Engineer: What surface of the target does this nanobody cover? The target is a nucleotidyltransferase domain-containing protein from Bacteroidota, and these are the starting sequences.
Target: MITPDLQNQITLAIKALEPEKIILFGSHAYGHTQQDSDIDLLVIKNIPPEKVKEYRLLVRKKLWEKFKGQGKGFDILVDSSDRIKERISLGDLFYDEIIKKGKVIYA
Starting nanobody: EVQLVESGGGLVQAGESLRLSCAASGSTFRPRLAGWYRQPPGKQREGVAAITSSGSPRYAESVKGRFAISKANAKNTVYLQMNSLRPEDTAVYYCKVLQRSIFYWGQGTQVTVSS

The two are predicted to dock like this:
Amino acid sequence: MITPDLQNQITLAIKALEPEKIILFGSHAYGHTQQDSDIDLLVIKNIPPEKVKEYRLLVRKKLWEKFKGQGKGFDILVDSSDRIKERISLGDLFYDEIIKKGKVIYA
Amino acid sequence: EVQLVESGGGLVQAGESLRLSCAASGSTFRPRLAGWYRQPPGKQREGVAAITSSGSPRYAESVKGRFAISKANAKNTVYLQMNSLRPEDTAVYYCKVLQRSIFYWGQGTQVTVSS
């Protein structure tokens, strides 16, 4: 579970890239955080699939610039809201869990 | 870079069991998410089973009670135990993992269940 201050720093770092929504998932969202677990983020951005890789790299760069030297690691998923809904309708268990159990930290 | 190799597929009779393996080669295998998907003939790929970083397994309703997903971190391997197989389980089965913000897919292994 992350502190409100860390949550705010994460959202401010990514906000300039104009995401639609940021969802925290994994151990930090589900209450099983032990020590230096990586922070898992789903960043929803309504862009074509071919632009997702570049956008994810920009998000990772913003987080690295903000948190370098602080021992924080991030796993970043990027997808559009439409593709997430489509994958859930086809039985995607990863996205289904993230949407049902994840913590929205920016919307 | 991670390469995933599925194995354990084949042709079996209804009611029999198979165990699929997904072995990671190369770097250390510590996926945040790991799971199995399948693509039945003429249909879209669908989720079968998944383990999240919290370790809780999840299953598609059609396989609950018959399939079990597990991982062996010391062997860099994710398994899918498939019991009481049915012809409807016929599909190409794919391993999918999330590591370092990248989804990796295996190339798939064919499972064919005859009546």
């Amino acid at each position: 579970m992350i502190t409100p201050d860390l949550q705010n720093q994460i959202t401010l770092a990514i906000k300039a890239l104009e995401p639609e929504k940021i969802i925290l998932f994994g151990s930090h969202a589900y209450g099983h955080t032990q020590q230096d677990s990586d922070i898992d983020l789903l960043v929803i951005k309504n862009i074509p699939p071919e632009k997702v890789k570049e956008y994810r790299l920009l998000v990772r760069k913003k987080l690295w610039e903000k948190f370098k030297g602080q021992g924080k690691g991030f796993d970043i998923l990027v997808d559009s809201s439409d593709r997430i809904k489509e994958r859930i309708s086809l039985g995607d268990l990863f996205y289904d869990e993230i949407i049902k159990k994840g913590k929205v930290i920016y919307a | 870079e991670v390469q995933l190799v599925e194995s354990g597929g084949g042709l079996v009779q209804a009611g029999e069991s198979l165990r699929l393996s997904c072995a990671a080669s190369g770097s250390t295998f510590r996926p945040r998410l790991a799971g199995w998907y399948r693509q039945p003939p003429g249909k879209q790929r669908e989720g079968v089973a998944a383990i999240t970083s919290s370790g809780s397994p999840r299953y598609a309703e059609s396989v609950k009670g018959r399939f079990a997903i597990s991982k062996a971190n010391a062997k860099n391997t994710v398994y899918l135990q498939m019991n009481s197989l049915r012809p409807e389980d016929t599909a190409v089965y794919y391993c999918k993992v999330l590591q370092r913000s990248i989804f990796y897919w295996g190339q798939g292994t064919q499972v064919t269940v005859s009546s």

Analyst: It covers a patch that is part acidic, part greasy. The acids are Asp38, Asp40, Asp75, Asp92, Asp96 and Glu97. Among them lie Phe25, Leu77, Leu90, Leu93 and Phe94, and the positive charges of Arg56, Arg60 and Lys100 sit close by. On the nanobody, Arg32, Arg58 and Lys96 pair with acids, while Leu33, Ala50, Leu98 and Phe103 pack against the hydrophobic part. Numbering runs straight along each chain, not by an antibody scheme. The structures are modelled and the verdicts on binding are computed from them; no experiment stands behind either.

Engineer: Start in CDR2, with Thr52→Val and Tyr59→Phe together. Is this pair predicted to be a gain-of-affinity substitution?

Analyst: No, predicted affinity is about unchanged, so the working design stays as it was. Thr52 packs on the target's Glu97, and Val52 still does. Tyr59 only grazes Leu93, and Phe59 has no steady contact. Val is close to Thr in size, and Tyr59 probably had little to lose.

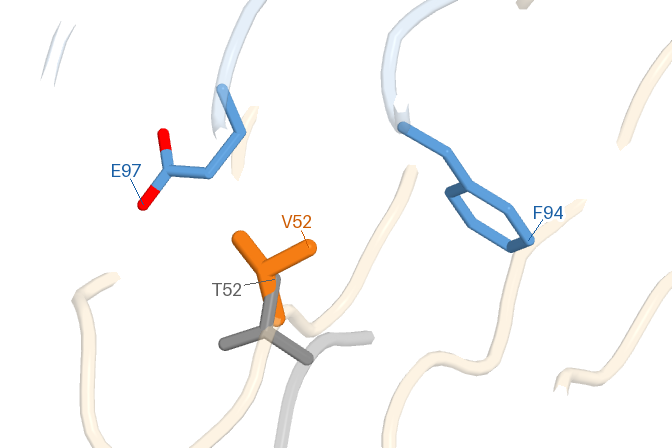
Close-up of Thr52→Val, with the old side chain in gray, the new one in orange, and the target's Phe94 and Glu97 in blue. The close-ups each come from a single predicted structure, whose polar contacts are dashed; the discussion ignores those that don't recur across predictions.

Engineer: What is predicted to happen to binding if we go with Tyr59→Met alone?

Analyst: Nothing much; it comes out roughly level, and the substitution isn't carried forward. Met59 loses the faint touch on Leu93. Elsewhere, the binder's Leu98 starts packing on Phe94 while Arg58 stops packing on Glu97. One small gain against one small loss may be why the balance hardly moves.

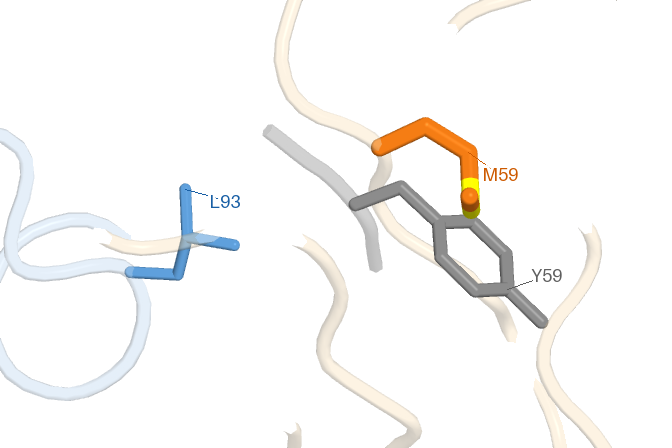
Close-up of Tyr59→Met beside the target's Leu93.

Engineer: Now CDR3. Does Ser101→Asp make this a better binder, by the predictions?

Analyst: No, a worse one, so Ser101 stays. That serine is busy: its side chain hydrogen-bonds to Arg60 and to the backbone of Ile76, its own backbone bonds to Asp75, and it packs on Asp75 and Ile76. For the Asp mutant the model settles on no dependable placement, so its contacts can't be read. One plausible problem is a new negative charge arriving next to Asp75.

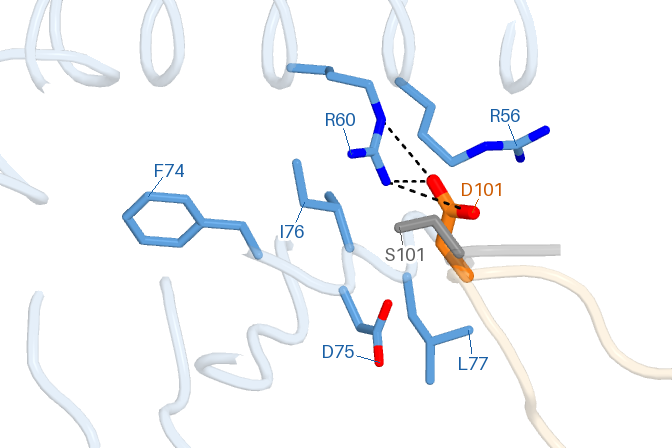
Close-up of Ser101→Asp, with the target's Arg56, Arg60, Phe74, Asp75, Ile76 and Leu77.

Engineer: Next, a pair: Gly35→Phe in CDR1 and Lys96→Ile in CDR3. Is that variant predicted to be a stronger or weaker binder than the working design?

Analyst: Much weaker, and both substitutions are dropped. Gly35 lightly touches Phe94. Lys96 forms a salt bridge with Asp92 and packs on Phe94. The mutant has no trustworthy pose to compare. Ile can't pair with an acid, and Phe is far bulkier than Gly, so either change could be at fault; the pair doesn't say which.

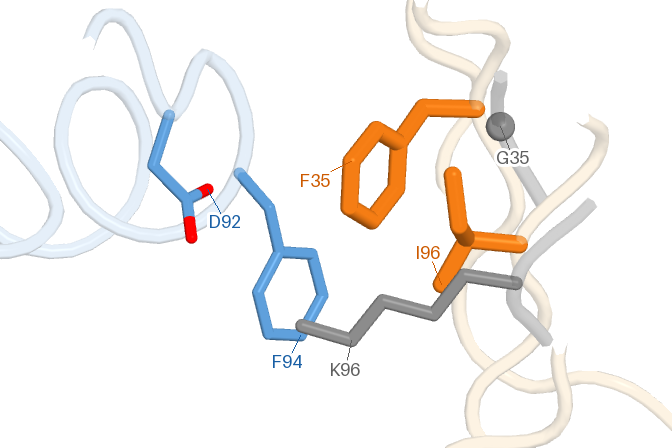
Close-up of Lys96→Ile and Gly35→Phe, with the target's Asp92 and Phe94.

Engineer: Another pair: Ser53→Asn in CDR2 with Phe103→Ser in CDR3. A gain-of-affinity substitution, as predicted?

Analyst: No, it sharply reduces predicted affinity, and the working design is untouched. Ser53 only brushes Gly26 and Ser27, whereas Phe103 packs on Leu77 and Phe94. The mutant's pose is too uncertain to read. Swapping a large aromatic for a small polar residue looks the likelier cause, but the two changes were never separated.

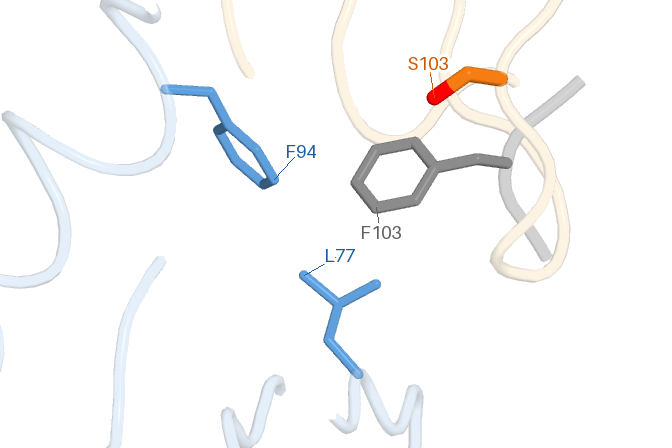
Close-up of Phe103→Ser, with the target's Leu77 and Phe94.

Engineer: Over to CDR1. What does the model expect of binding if we go with Arg32→His?

Analyst: Roughly no change, so Arg32 is kept. Arg32 makes salt bridges with Asp40 and Asp75, hydrogen-bonds to the backbone of Asp38, and packs on Asp38 and Asp75. His32 gives up the salt bridges and the Asp38 contacts, but hydrogen-bonds to Asp40 and Asp75 and packs on both. Leu98 also gains packing on Phe94. A polar ring that still engages the acids may be enough to hold the level.

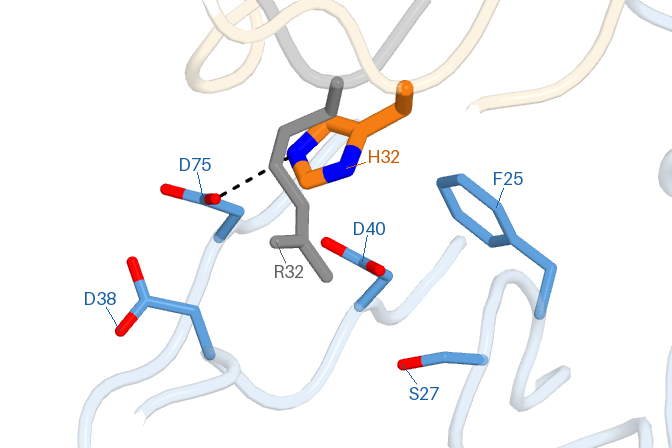
Close-up of Arg32→His, with the target's Phe25, Ser27, Asp38, Asp40 and Asp75.

Engineer: Two positions along, does Ala34→Met make this a better binder in the predictions?

Analyst: Yes, it does, and Met34 joins the working design. The residue itself hardly changes its role: Ala34 skims Phe94, and so does Met34. The gains are in its neighbours. Leu33 now packs on Ile98, the Tyr37 side chain hydrogen-bonds to the backbone of Phe94, and Leu98 packs on Phe94. Perhaps the larger hydrophobic side chain helps support those neighbours.

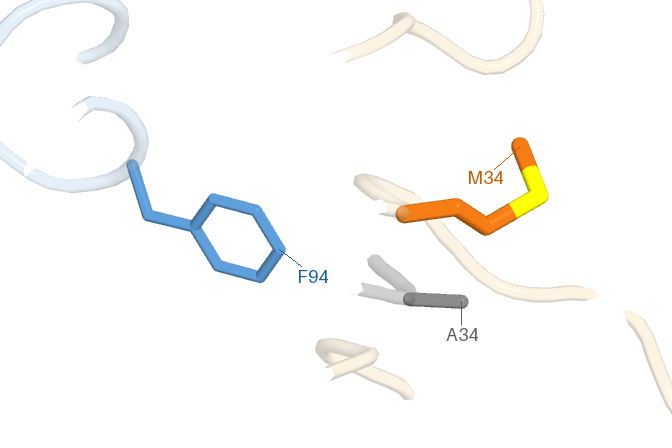
Close-up of Ala34→Met beside the target's Phe94.

Engineer: With Met34 in place, take Met34→Val together with Arg58→Lys in CDR2. Stronger or weaker than the working design, by prediction?

Analyst: Weaker, so Met34 and Arg58 both remain. Arg58 has salt bridges with Asp96 and Glu97; Lys58 keeps only packing on Glu97. Val34 has no steady contact, and Leu33 loses Ile98 while Tyr37 loses its hydrogen bonds to Asp92 and to the Phe94 backbone. Arg32 does pick up a salt bridge with Asp38 and packs on it. Losing the acid pairing at 58 may matter, as may the shorter side chain at 34, but the blame can't be divided.

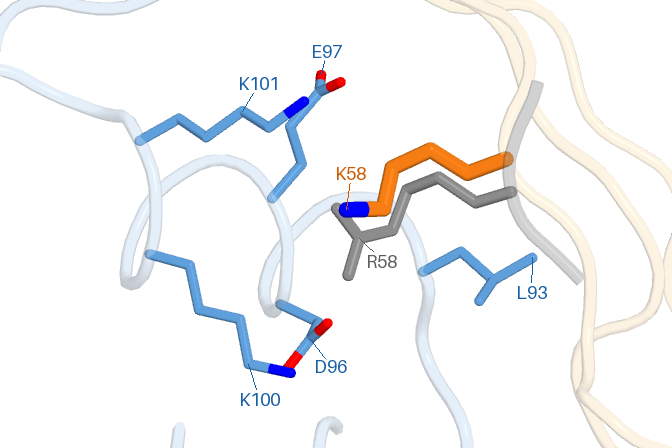
Close-up of Arg58→Lys, with the target's Leu93, Asp96, Glu97, Lys100 and Lys101.

Engineer: Back to position 101. Is Ser101→Leu predicted to be a gain-of-affinity substitution?

Analyst: No, predicted affinity falls a long way, and Ser101 stays. In the current working design, Ser101 packs on Ile76 and its side chain hydrogen-bonds to that residue's backbone. Leu101 has no reliable pose. It can't make that hydrogen bond, and it is bulkier, so either could contribute.

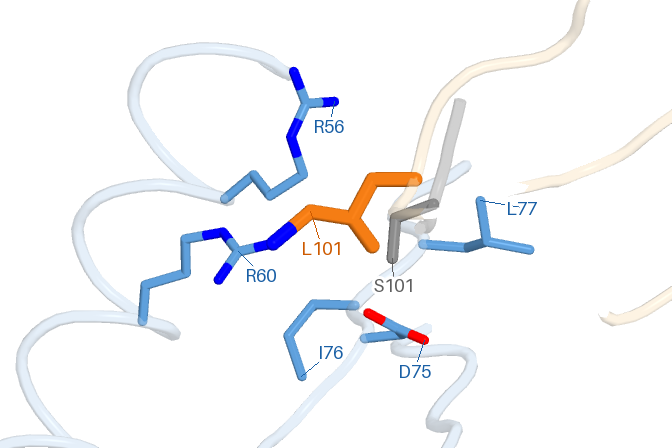
Close-up of Ser101→Leu, with the target's Arg56, Arg60, Asp75, Ile76 and Leu77.

Engineer: In CDR2, what is predicted for binding if we go with Ser56→Arg?

Analyst: It improves, and Arg56 enters the working design. Ser56 has no steady contact with the target; Arg56 forms a salt bridge with Glu97. Arg58 also gains packing on Leu93, and Arg100 on Asp75. A positive charge facing an acid is a natural explanation. Note that the binder's Arg56 is now distinct from the target's own Arg56.

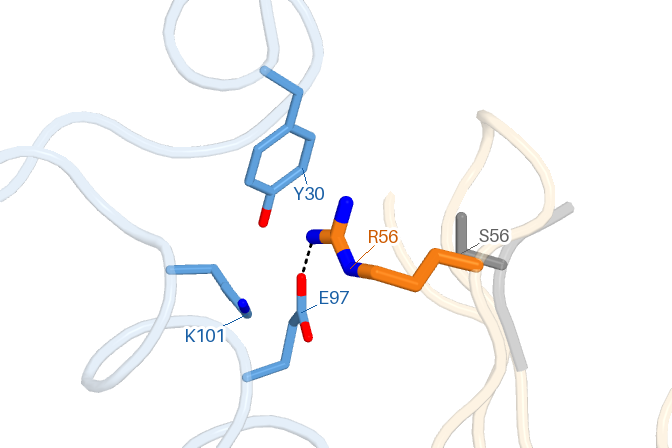
Close-up of Ser56→Arg, with the target's Tyr30, Glu97 and Lys101.

Engineer: Does Leu33→Met, in CDR1, make it a better binder, as computed?

Analyst: No, it's no different, and Leu33 is retained. Leu33 packs on Phe94, Glu97 and Ile98, and Met33 packs on the same three. The one listed loss is Arg58's packing on Leu93. Both side chains are hydrophobic and similar in size, which fits the even result.

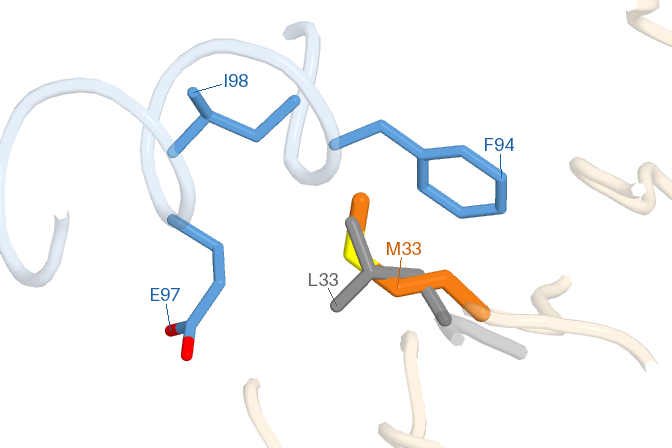
Close-up of Leu33→Met, with the target's Phe94, Glu97 and Ile98.

Engineer: Try Ser101→Asp again, now with Met34 and Arg56 present. Is that variant predicted to be stronger or weaker than the working design?

Analyst: Far weaker; Ser101 holds its place. The serine's packing on Ile76 and hydrogen bond to its backbone are what is at stake, and once more the Asp mutant has no pose firm enough to show what replaces them. Repulsion from the target's Asp75 remains a reasonable guess, no more.

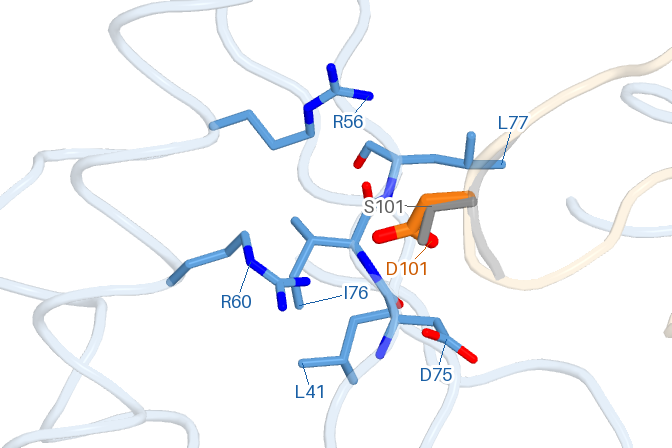
Close-up of Ser101→Asp, the variant laid onto the earlier design's pose, with the target's Leu41, Arg56, Arg60, Asp75, Ile76 and Leu77.

Engineer: Then the opposite charge: is Ser101→Arg a gain-of-affinity substitution in the predictions?

Analyst: No, it reduces predicted affinity, so it isn't adopted. Ser101's contacts with Ile76 disappear, and Arg101 instead packs on the target's Arg56, putting two positive charges close together. Tyr37 gains a side-chain hydrogen bond to the backbone of Leu93, evidently not enough to compensate. Like-charge repulsion is a likely part of the cost.

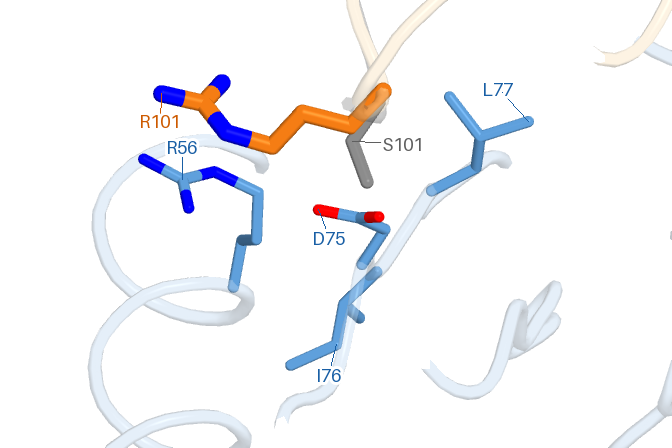
Close-up of Ser101→Arg, with the target's Arg56, Asp75, Ile76 and Leu77.

Engineer: And with no charge at all? What would the model expect of binding for Ser101→Gln?

Analyst: It gets much weaker, and Ser101 stays again. Gln101 merely skims the target's Arg56, Asp75, Ile76 and Leu77, without the serine's hydrogen bond or packing, and Arg58 loses Leu93. Charge can't be the objection here. Size might be, since Gln, like Asp, Leu and Arg, is larger than Ser.

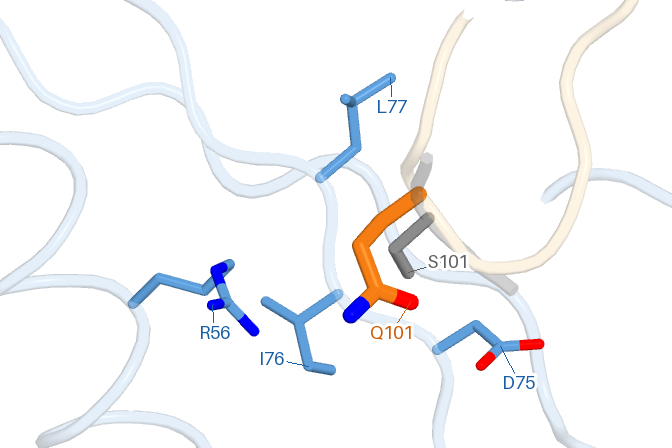
Close-up of Ser101→Gln, with the target's Arg56, Asp75, Ile76 and Leu77.

Engineer: Now a pair, Ser54→Glu in CDR2 and Ser101→Gly in CDR3. Does it make a better binder, by prediction?

Analyst: Yes, it does, and both substitutions are carried forward. Ser54 packs on the target's His32; Glu54 just grazes Gly26, Ser27 and Tyr30. Gly101 gives up the Ile76 contacts and only skims the surface. But its neighbours gain: the backbone of Arg100 hydrogen-bonds to the target's Arg56, Ile102 packs on that same arginine, and Phe103 packs on Tyr95. A tiny residue at 101 may let the loop sit closer, though the pair doesn't reveal which change helps.

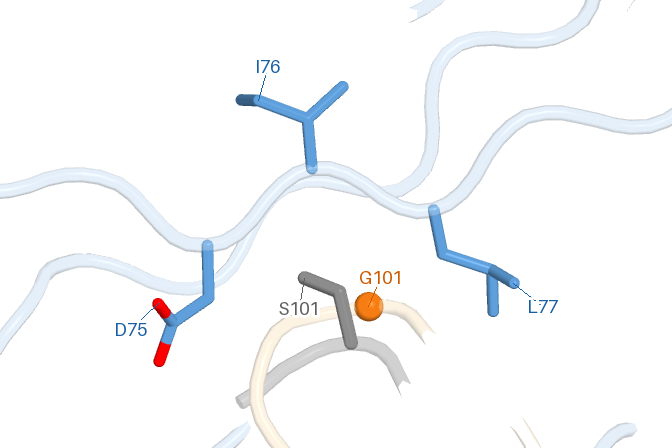
Close-up of Ser101→Gly, with the target's Asp75, Ile76 and Leu77.

Engineer: From there, is the Gly101→Arg variant predicted to be stronger or weaker than the working design?

Analyst: Much weaker, so Gly101 remains. Arg101 packs on the target's Arg56 and Asp75, but its charge sits near both Arg56 and Arg60. The neighbours' contacts with Arg56 and Tyr95 all vanish. Bulk and like charge are both plausible causes.

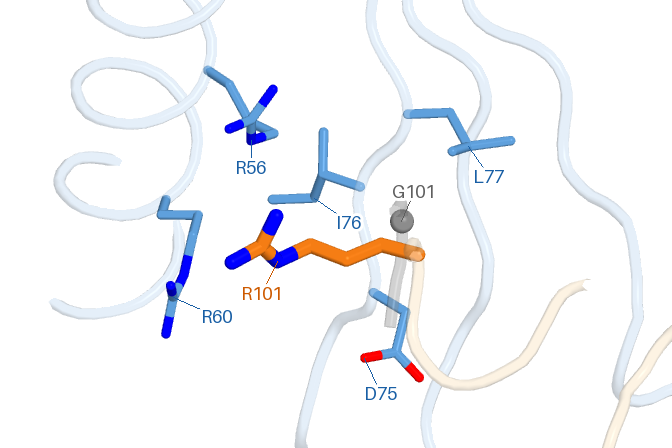
Close-up of Gly101→Arg, with the target's Arg56, Arg60, Asp75, Ile76 and Leu77.

Engineer: Back in CDR1, is Gly35→Ser predicted to be a gain-of-affinity substitution?

Analyst: No, predicted affinity drops heavily, and Gly35 is kept. Gly35 brushes Phe94, while Ser35 has no steady contact. Leu33 loses Ile98, and Tyr37 loses its packing on Phe94 and its hydrogen bond to that backbone. The backbone of Gly101 gains a hydrogen bond to Asp75, which doesn't rescue it. Even a small side chain may be too much here.

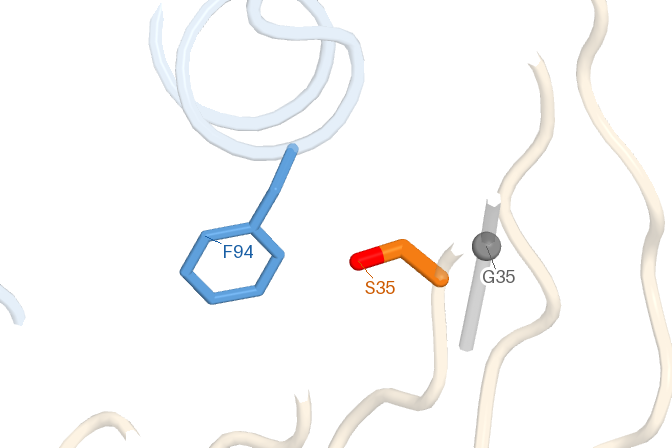
Close-up of Gly35→Ser beside the target's Phe94.

Engineer: So which design finishes best?

Analyst: The one carrying Ala34→Met, Ser54→Glu, Ser56→Arg and Ser101→Gly. It is predicted to be far better than the start, with a confidently modelled interface.
Final nanobody: EVQLVESGGGLVQAGESLRLSCAASGSTFRPRLMGWYRQPPGKQREGVAAITSEGRPRYAESVKGRFAISKANAKNTVYLQMNSLRPEDTAVYYCKVLQRGIFYWGQGTQVTVSS

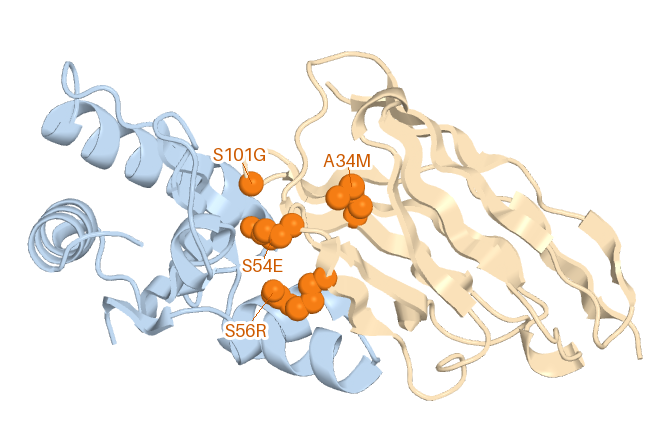
The whole final complex, target in pale blue and nanobody in pale orange, with the side chains that differ from the start shown as orange spheres.

Engineer: What does this target want from a binder?

Analyst: The predictions favor positive charge against the acids. Arg56 and Arg58 face Glu97, with Arg58 also reaching Asp96; Lys96 pairs with Asp92. Position 32 needs a side chain that can engage the acids, and Arg or His serves. Around Phe94 they favor hydrophobic side chains: Leu or Met at 33, Met at 34, Leu at 98 and an aromatic at 103. Tyr37 adds contacts with Asp92 and Phe94. Positions 52 and 59 look forgiving.

What to avoid is clearest at two places. Position 35 should stay Gly. Position 101 should stay very small: Ser and Gly both feature in working designs, while Asp, Leu, Gln and Arg all lose. Some lessons are softer, because the losses at 58, 96 and 103 came in pairs, as did the gain with Glu54 and Gly101.